A nanobody against a Bacteroidota heavy-metal-associated domain-containing protein

Target sequence: MRCLFFILLASSCSLGYCQKNKFDTLFIQTSALCQDCKQRIESSLNNQRGVKYAELDLDTKVAICVYRPAKNTASCLRLAVAKVGYDADDVKAYPEAVLLLPKCCQPGGH

Starting nanobody, numbered sequentially along the chain: EVQLVESGGGVVQPGGSLRLSCVASRIILSKRVMAWYRQTPGNQRDWLATILKSGKIIYADSVKGRFTVSRDNAKNTVYLQMNSLRPEDTALYYCRDETTKYWGQGTLVTVSS

A model of the two together, with the target as the first chain:
């Protein structure tokens, strides 16, 4: 490959590579209830494109996600949480995913 | 009212070191997600590092290995230790409370001979 020089006119390819440190921080309010919920949400978010790091605070149920807006969107990150069975802001958990959760992680757990 | 005050900026030669401080009032920094950013004229603010409530620190690749974040809960202060400074590190440096999106006032770092 030949990033800057191969980019030829440099400007177009260089612009893409010059944005590599462009990051945003997303806070997602979730329905997490327990340590297992935290692990599932963090695993789902940390496997998304452009995510540098994600962690859920069980006290607030808020997931923090440091990510690259050029590679992913807040909407897609919320969906990643919903697809593993948890509400993510206004996005509702996928019902089929909720049914696969342990009882302690389901609505009304215990 | 909440205030974040950065300090420790100055003029330093290439290869030198500086330690920046971010002191907060009316909030407890250990209960916040805090981050360091920098800005050069005409550009957007670049993210440098984030410290989570847990104490986990995430670094931008451009500064990993040269910059270190730490937190002193007793002094309600977050630090940015900058080593092996380069002219491209010249910028206005900010700390930010990522929960409230509140910015500090910034401290200027100039790396030049």
């Amino acid at each position: 490959m030949r990033c800057l020089f191969f980019i030829l006119l440099a400007s177009s390819c260089s612009l893409g590579y010059c944005q590599k440190n462009k990051f945003d921080t997303l806070f997602i309010q979730t329905s997490a209830l327990c340590q297992d919920c935290k692990q599932r949400i963090e695993s789902s978010l940390n496997n998304q494109r452009g995510v540098k790091y994600a962690e859920l605070d069980l006290d607030t149920k808020v997931a923090i996600c440091v990510y690259r807006p050029a590679k992913n969107t807040a909407s897609c990150l919320r969906l990643a949480v919903a697809k593993v069975g948890y509400d993510a802001d206004d996005v509702k958990a996928y019902p089929e995913a909720v049914l696969l959760l342990p009882k302690c992680c389901q609505p009304g757990g215990h | 009212e909440v205030q974040l005050v950065e300090s420790g900026g100055g003029v330093v030669q290439p290869g030198g070191s500086l330690r920046l401080s971010c002191v907060a009032s009316r909030i407890i920094l250990s209960k916040r997600v805090m981050a360091w950013y920098r800005q050069t004229p005409g550009n957007q603010r670049d993210w440098l590092a984030t410290i989570l409530k847990s104490g986990k620190i995430i670094y931008a690749d451009s500064v990993k290995g040269r910059f270190t974040v730490s937190r002193d809960n007793a002094k309600n202060t977050v630090y940015l230790q900058m080593n092996s400074l380069r002219p491209e590190d010249t910028a206005l440096y900010y700390c930010r409370d990522e929960t409230t999106k509140y910015w500090g006032q910034g401290t200027l770092v100039t790396v030049s001979s």

All structures and effects described here are computed, coming from comparisons of predicted complexes and not from measurement.

1. What the swap of lysine 53 to serine produces is much weaker predicted binding than that of the starting design, which is the first reference. In the binder's CDR2, Lys53 forms a salt bridge with the target's Asp57, whereas the mutant finds no reliable placement on the target. Serine is short and uncharged, so the likely cause is the loss of a positive charge able to reach this acidic loop.

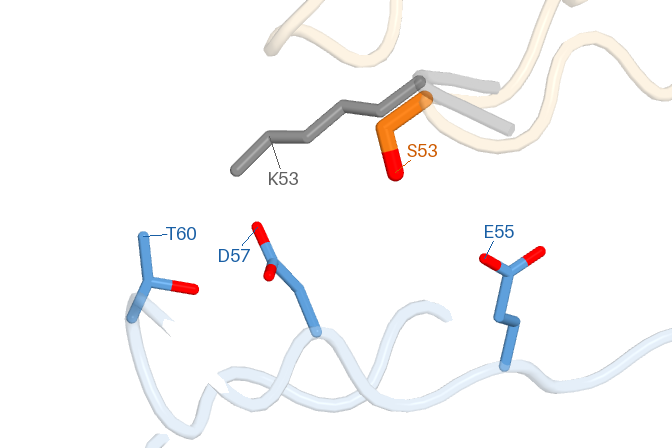
Lysine 53 to serine near the target's Glu55, Asp57 and Thr60, with the old side chain gray, the new one orange and target residues blue. Throughout, dashed lines are the polar contacts of just the one model drawn; some don't hold up in repeat predictions, and the text doesn't count them.

2. For predicted binding, lysine 56 to arginine is roughly neutral. The CDR2 lysine rests against the target's Tyr53. Arginine keeps that contact and adds a hydrogen bond to the same tyrosine and a salt bridge with the target's Glu55. The additions bring no clear gain, perhaps because they barely repay the cost of stripping water from the polar groups. The reference keeps lysine.

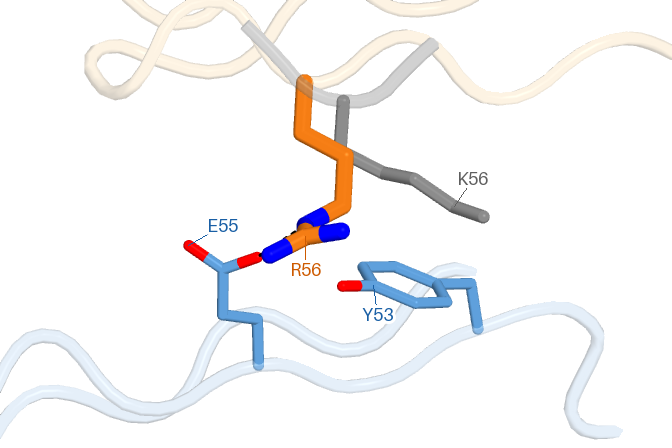
Lysine 56 to arginine, with the target's Tyr53 and Glu55.

3. Set against the reference, the mutant carrying lysine 101 to methionine is predicted to be far worse. Lys101, in CDR3, only grazes the target's Thr25 and Phe27, yet with methionine the complex cannot be modelled with confidence. Such light contacts do not explain the result. Methionine is similar in length but neutral, which suggests that the charge matters here.

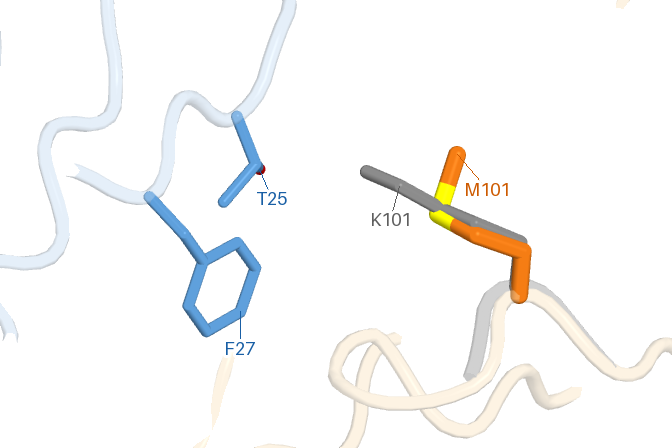
Lysine 101 to methionine, laid onto the reference pose, with the target's Thr25 and Phe27.

4. With threonine 50 to lysine and threonine 99 to glutamate together, predicted binding trails far behind that of the reference. The binder's Thr50, in CDR2, brushes the target's Val66, and Thr99, in CDR3, brushes its Phe27. No dependable pose emerges for the mutant. Each swap brings a longer, charged side chain near a hydrophobic residue, a plausible mismatch, but their effects cannot be separated.

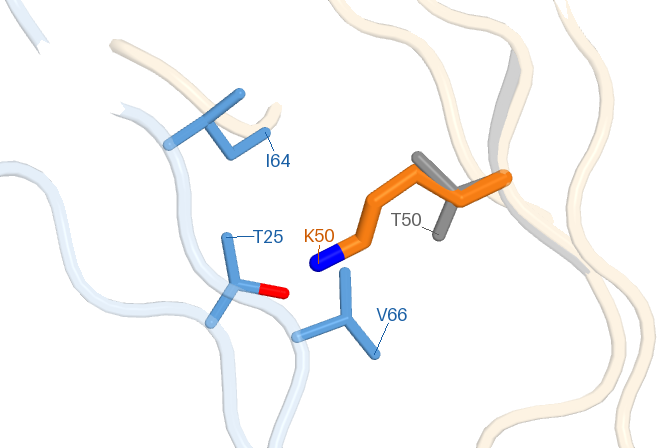
Threonine 50 to lysine, laid onto the reference pose, with the target's Thr25, Ile64 and Val66.

5. Introduced together, leucine 52 to alanine and lysine 53 to asparagine give a predicted affinity that is severely compromised. In the reference, CDR2's Leu52 lies against the target's Tyr53, Glu55 and Ile64, while its neighbour Lys53 pairs with the target's Asp57. The mutant has no well-defined binding position. Alanine offers less hydrophobic surface and asparagine has no charge. The latter might suffice, given the serine mutant, though neither swap is isolated.

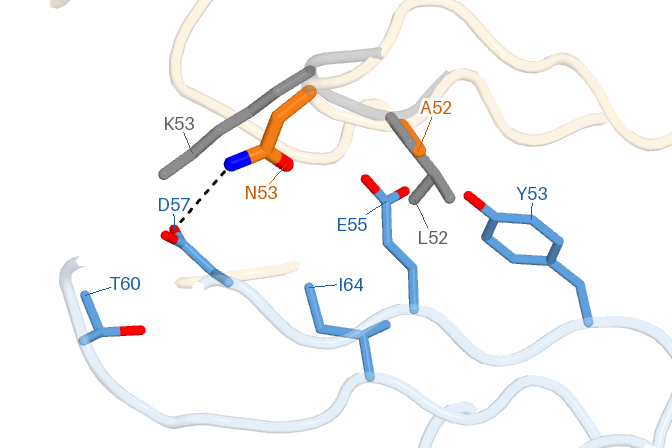
Leucine 52 to alanine and lysine 53 to asparagine, with the target's Tyr53, Glu55, Asp57, Thr60 and Ile64.

6. Swapping isoleucine 58 to phenylalanine renders the binder much less potent in the prediction. Ile58, in CDR2, sits against the target's strand residues Lys52 and Tyr53, and with phenylalanine the placement of the binder becomes uncertain. Both side chains are hydrophobic, so shape is the likelier problem: a large, rigid ring may not fit here.

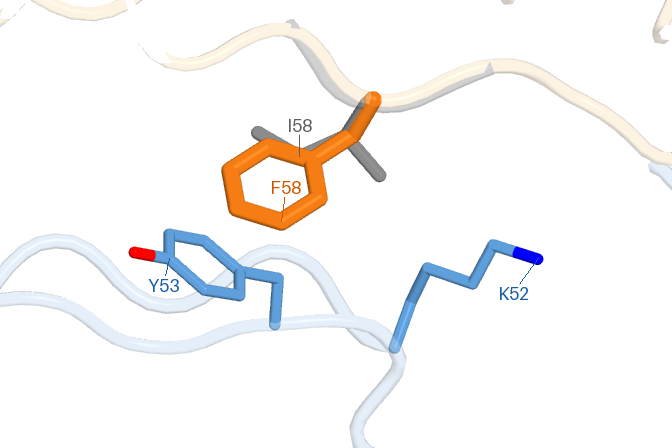
Isoleucine 58 to phenylalanine, laid onto the reference pose, with the target's Lys52 and Tyr53.

7. What isoleucine 58 to leucine produces is essentially unaltered predicted binding. Leucine retains the contact with the target's Tyr53 and trades the one with its Lys52 for one with its Val66. The site seems to accept an aliphatic side chain of the same size with different branching. The reference stays as it is.

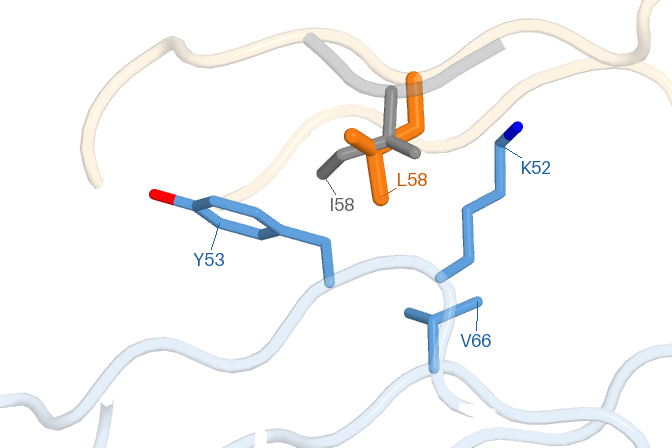
Isoleucine 58 to leucine, with the target's Lys52, Tyr53 and Val66.

8. For binding to the target, lysine 101 to arginine is predicted to be beneficial. Where the lysine merely skims the target's Thr25 and Phe27, arginine makes a salt bridge with its Asp24 and a hydrogen bond to the backbone of Thr25. The guanidinium group preserves the charge that methionine lacks while offering more reach and more hydrogen-bond donors, which probably explains the gain. This mutant becomes the reference.

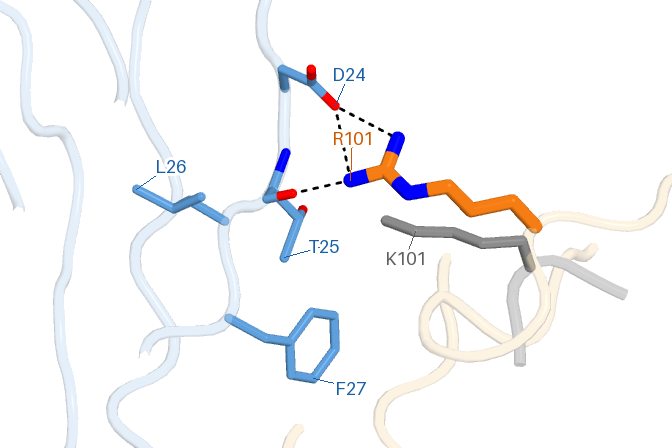
Lysine 101 to arginine, with the target's Asp24, Thr25, Leu26 and Phe27.

9. Compared with this reference, the mutant with glutamate 98 to glutamine comes out far worse in the prediction. Glu98, in CDR3, hydrogen-bonds to the target's Thr25 and leans on both that residue and Phe27. Glutamine has nearly the same shape, yet yields no trustworthy complex. The carboxylate may be the better hydrogen-bond acceptor, or its charge may help to organize the loop.

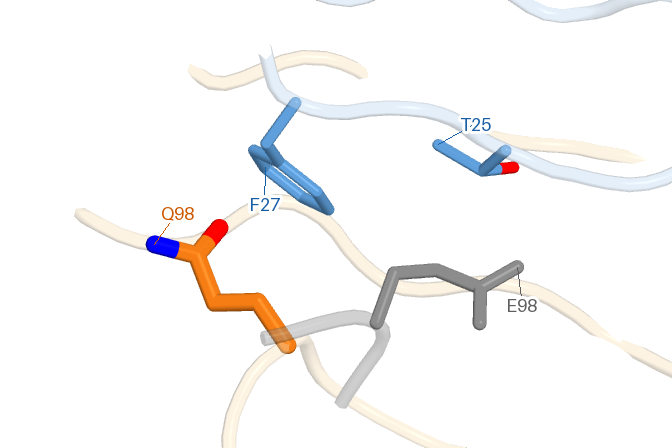
Glutamate 98 to glutamine, laid onto the reference pose, with the target's Thr25 and Phe27.

10. Predicted binding by the mutant combining isoleucine 58 to valine with glutamate 98 to glutamine falls far short of the reference. With no convincing pose, neither the contacts of Ile58 with the target's Lys52 and Tyr53 nor those of Glu98 with its Thr25 and Phe27 have a clear counterpart. Glutamine alone already causes a large loss, so all that can be said of the smaller valine is that it offers no rescue.

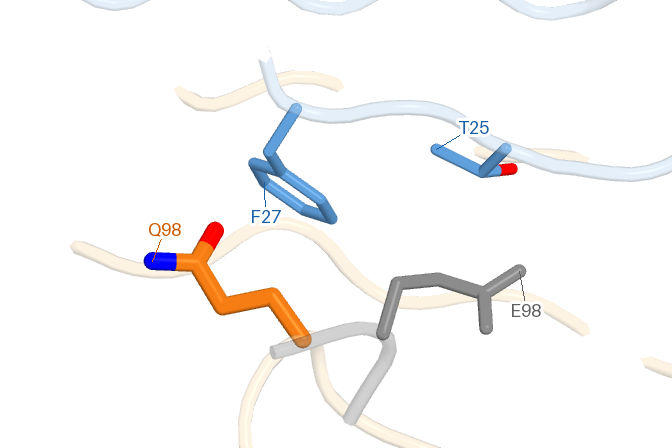
Glutamate 98 to glutamine in the double mutant, laid onto the reference pose, with the target's Thr25 and Phe27.

11. Placed in the binder together, leucine 52 to glycine and arginine 101 to tyrosine leave the expected affinity sharply reduced. Glycine removes the side chain that lies on the target's Tyr53 and Glu55, and may loosen CDR2. Tyrosine cannot replace the arginine's salt bridge to the target's Asp24. The mutant settles into no reliable position, and either swap could be responsible.

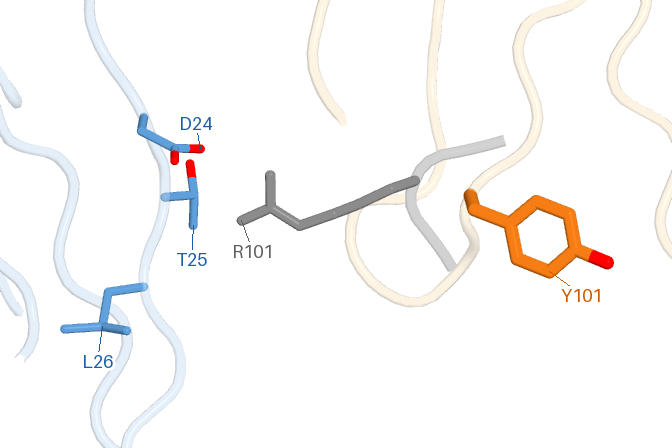
Arginine 101 to tyrosine, laid onto the reference pose, with the target's Asp24, Thr25 and Leu26.

12. Leucine 52 to phenylalanine, together with threonine 100 to tyrosine, renders the binder more potent in the prediction. Phe52 covers the target's Ile64 as well as the Tyr53 and Glu55 that leucine touches in the reference. In CDR3, Tyr100 just reaches the target's Thr60, where threonine has no steady contact. The pose also shifts. The binder's framework Trp47 now meets the target's Lys52, its Lys53 gains a salt bridge with Asp59, and its Ser54 gains a backbone hydrogen bond to Glu55. In exchange, the binder's Val33 leaves the target's Phe27, and Arg101 loses its bridge to Asp24. Broader packing by the phenyl ring may contribute, but the credit belongs to the pair, and both swaps enter the reference.

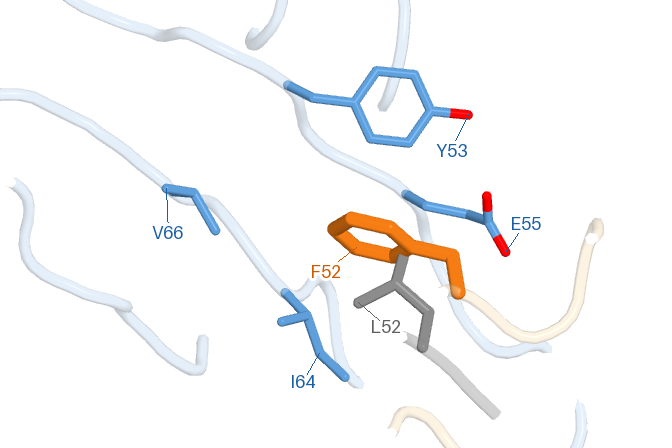
Leucine 52 to phenylalanine, with the target's Tyr53, Glu55, Ile64 and Val66.

13. What phenylalanine 52 to asparagine produces is far weaker predicted binding. Asparagine hydrogen-bonds to the target's Glu55 and stays against it, but gives up Tyr53 and Ile64. The binder moves, its Tyr37 gaining a hydrogen bond to the target's Thr25 and its Arg96 a contact with Phe27. Meanwhile, the binder's Ser54 loses its hydrogen bonds to Glu55, and its Lys56 leaves the target's Tyr53. A large hydrophobic residue at position 52 appears to seat CDR2 in a way that a small polar one cannot. Phenylalanine is retained.

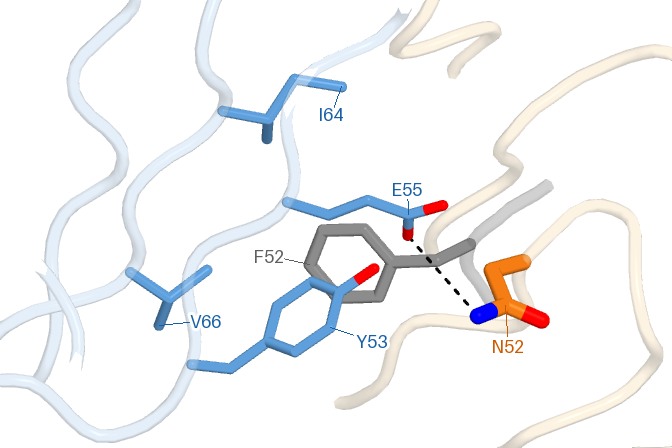
Phenylalanine 52 to asparagine, with the target's Tyr53, Glu55, Ile64 and Val66.

14. For modelled binding, tyrosine 59 to aspartate is about neutral. This CDR2 position makes a backbone hydrogen bond to the target's Lys52 both before and after the swap. A main-chain contact need not depend on the side chain, which probably explains why so different a residue is tolerated. The reference keeps tyrosine.

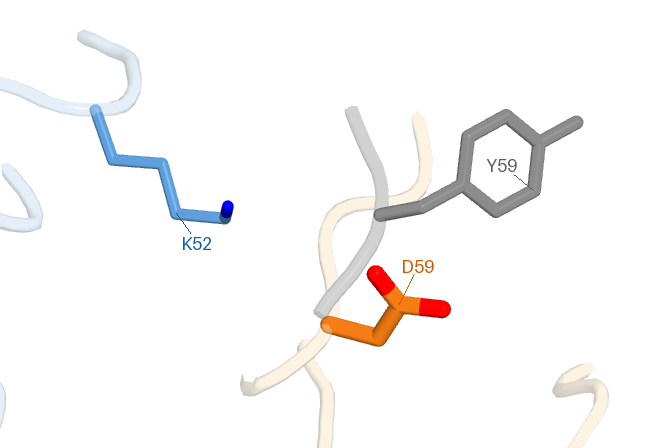
Tyrosine 59 to aspartate, with the target's Lys52.

15. Relative to the reference, the mutant with valine 33 to threonine is predicted to be far better. Both residues, in CDR1, lie against the target's Ile64, so the contacts do not account for the gain. Threonine keeps the branched shape of valine while replacing a methyl group with a hydroxyl, which might suit a partly polar setting or steady the loop. This mutant becomes the reference.

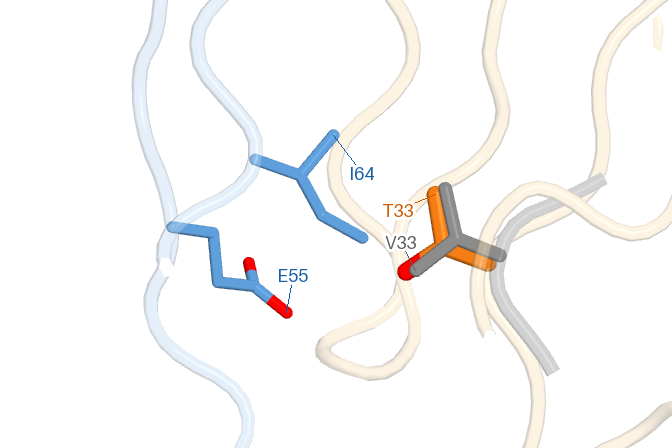
Valine 33 to threonine, with the target's Glu55 and Ile64.

16. With isoleucine 58 to lysine and tyrosine 59 to tryptophan, predicted binding lags far behind that of the reference. The binder's Lys58 still touches the target's Lys52 and Tyr53, but the isoleucine's contact with Val66 is gone and the pose shifts. Trp59 preserves the backbone hydrogen bond to the target's Lys52. A positive charge beside that lysine, in place of hydrophobic packing, is the likelier cause, although the bulk of tryptophan cannot be excluded. Neither swap is kept.

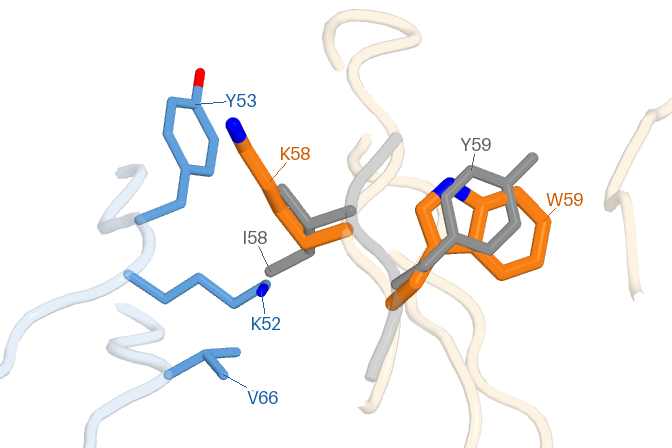
Isoleucine 58 to lysine and tyrosine 59 to tryptophan, with the target's Lys52, Tyr53 and Val66.

The best design overall is mutant 15, which carries valine 33 to threonine, leucine 52 to phenylalanine, threonine 100 to tyrosine and lysine 101 to arginine. It is predicted to bind far better than the starting nanobody, and its interface is modelled with confidence.

Final sequence: EVQLVESGGGVVQPGGSLRLSCVASRIILSKRTMAWYRQTPGNQRDWLATIFKSGKIIYADSVKGRFTVSRDNAKNTVYLQMNSLRPEDTALYYCRDETYRYWGQGTLVTVSS

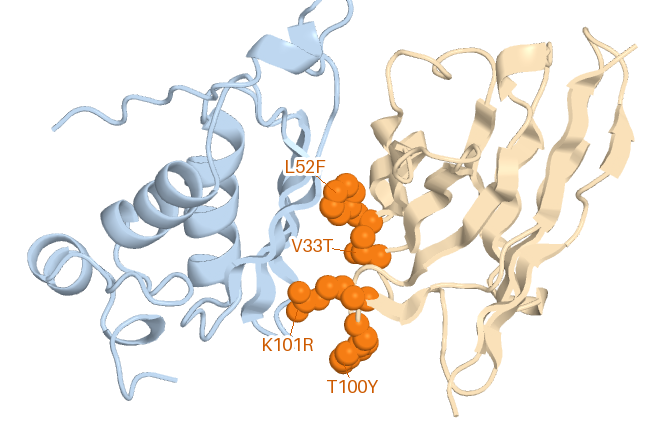
The final complex, with the target pale blue, the binder pale orange and the side chains that differ from the start as orange spheres.

On the target's strands, the predictions favor hydrophobic side chains of well-matched size. The binder's Phe52 covers the target's Tyr53, Glu55 and Ile64, and isoleucine at position 58, for which leucine is a fair substitute, lies on the target's Lys52, Tyr53 and Val66. The framework's Trp47 extends this packing to the target's Phe23, and threonine is preferred to valine at position 33, beside the target's Ile64.

Around this core, they favor lysine at binder position 53, facing the target's Asp57 and Asp59. The binder's Ser54 hydrogen-bonds to the target's Glu55, and its Asp61 pairs with Arg68. In CDR3, glutamate at 98 and arginine at 101 are preferred, both finally resting on the target's Phe27, while Tyr100, tested only alongside Phe52, lies on its Thr60. Binder position 56 accepts lysine or arginine, and position 59 tyrosine or aspartate. The predictions argue against removing the charges at 53, 98 or 101, against a small polar residue at 52 and against phenylalanine at 58. Lysine at 50 or 58 and glutamate at 99 are also suspect, though each is seen only in a double mutant.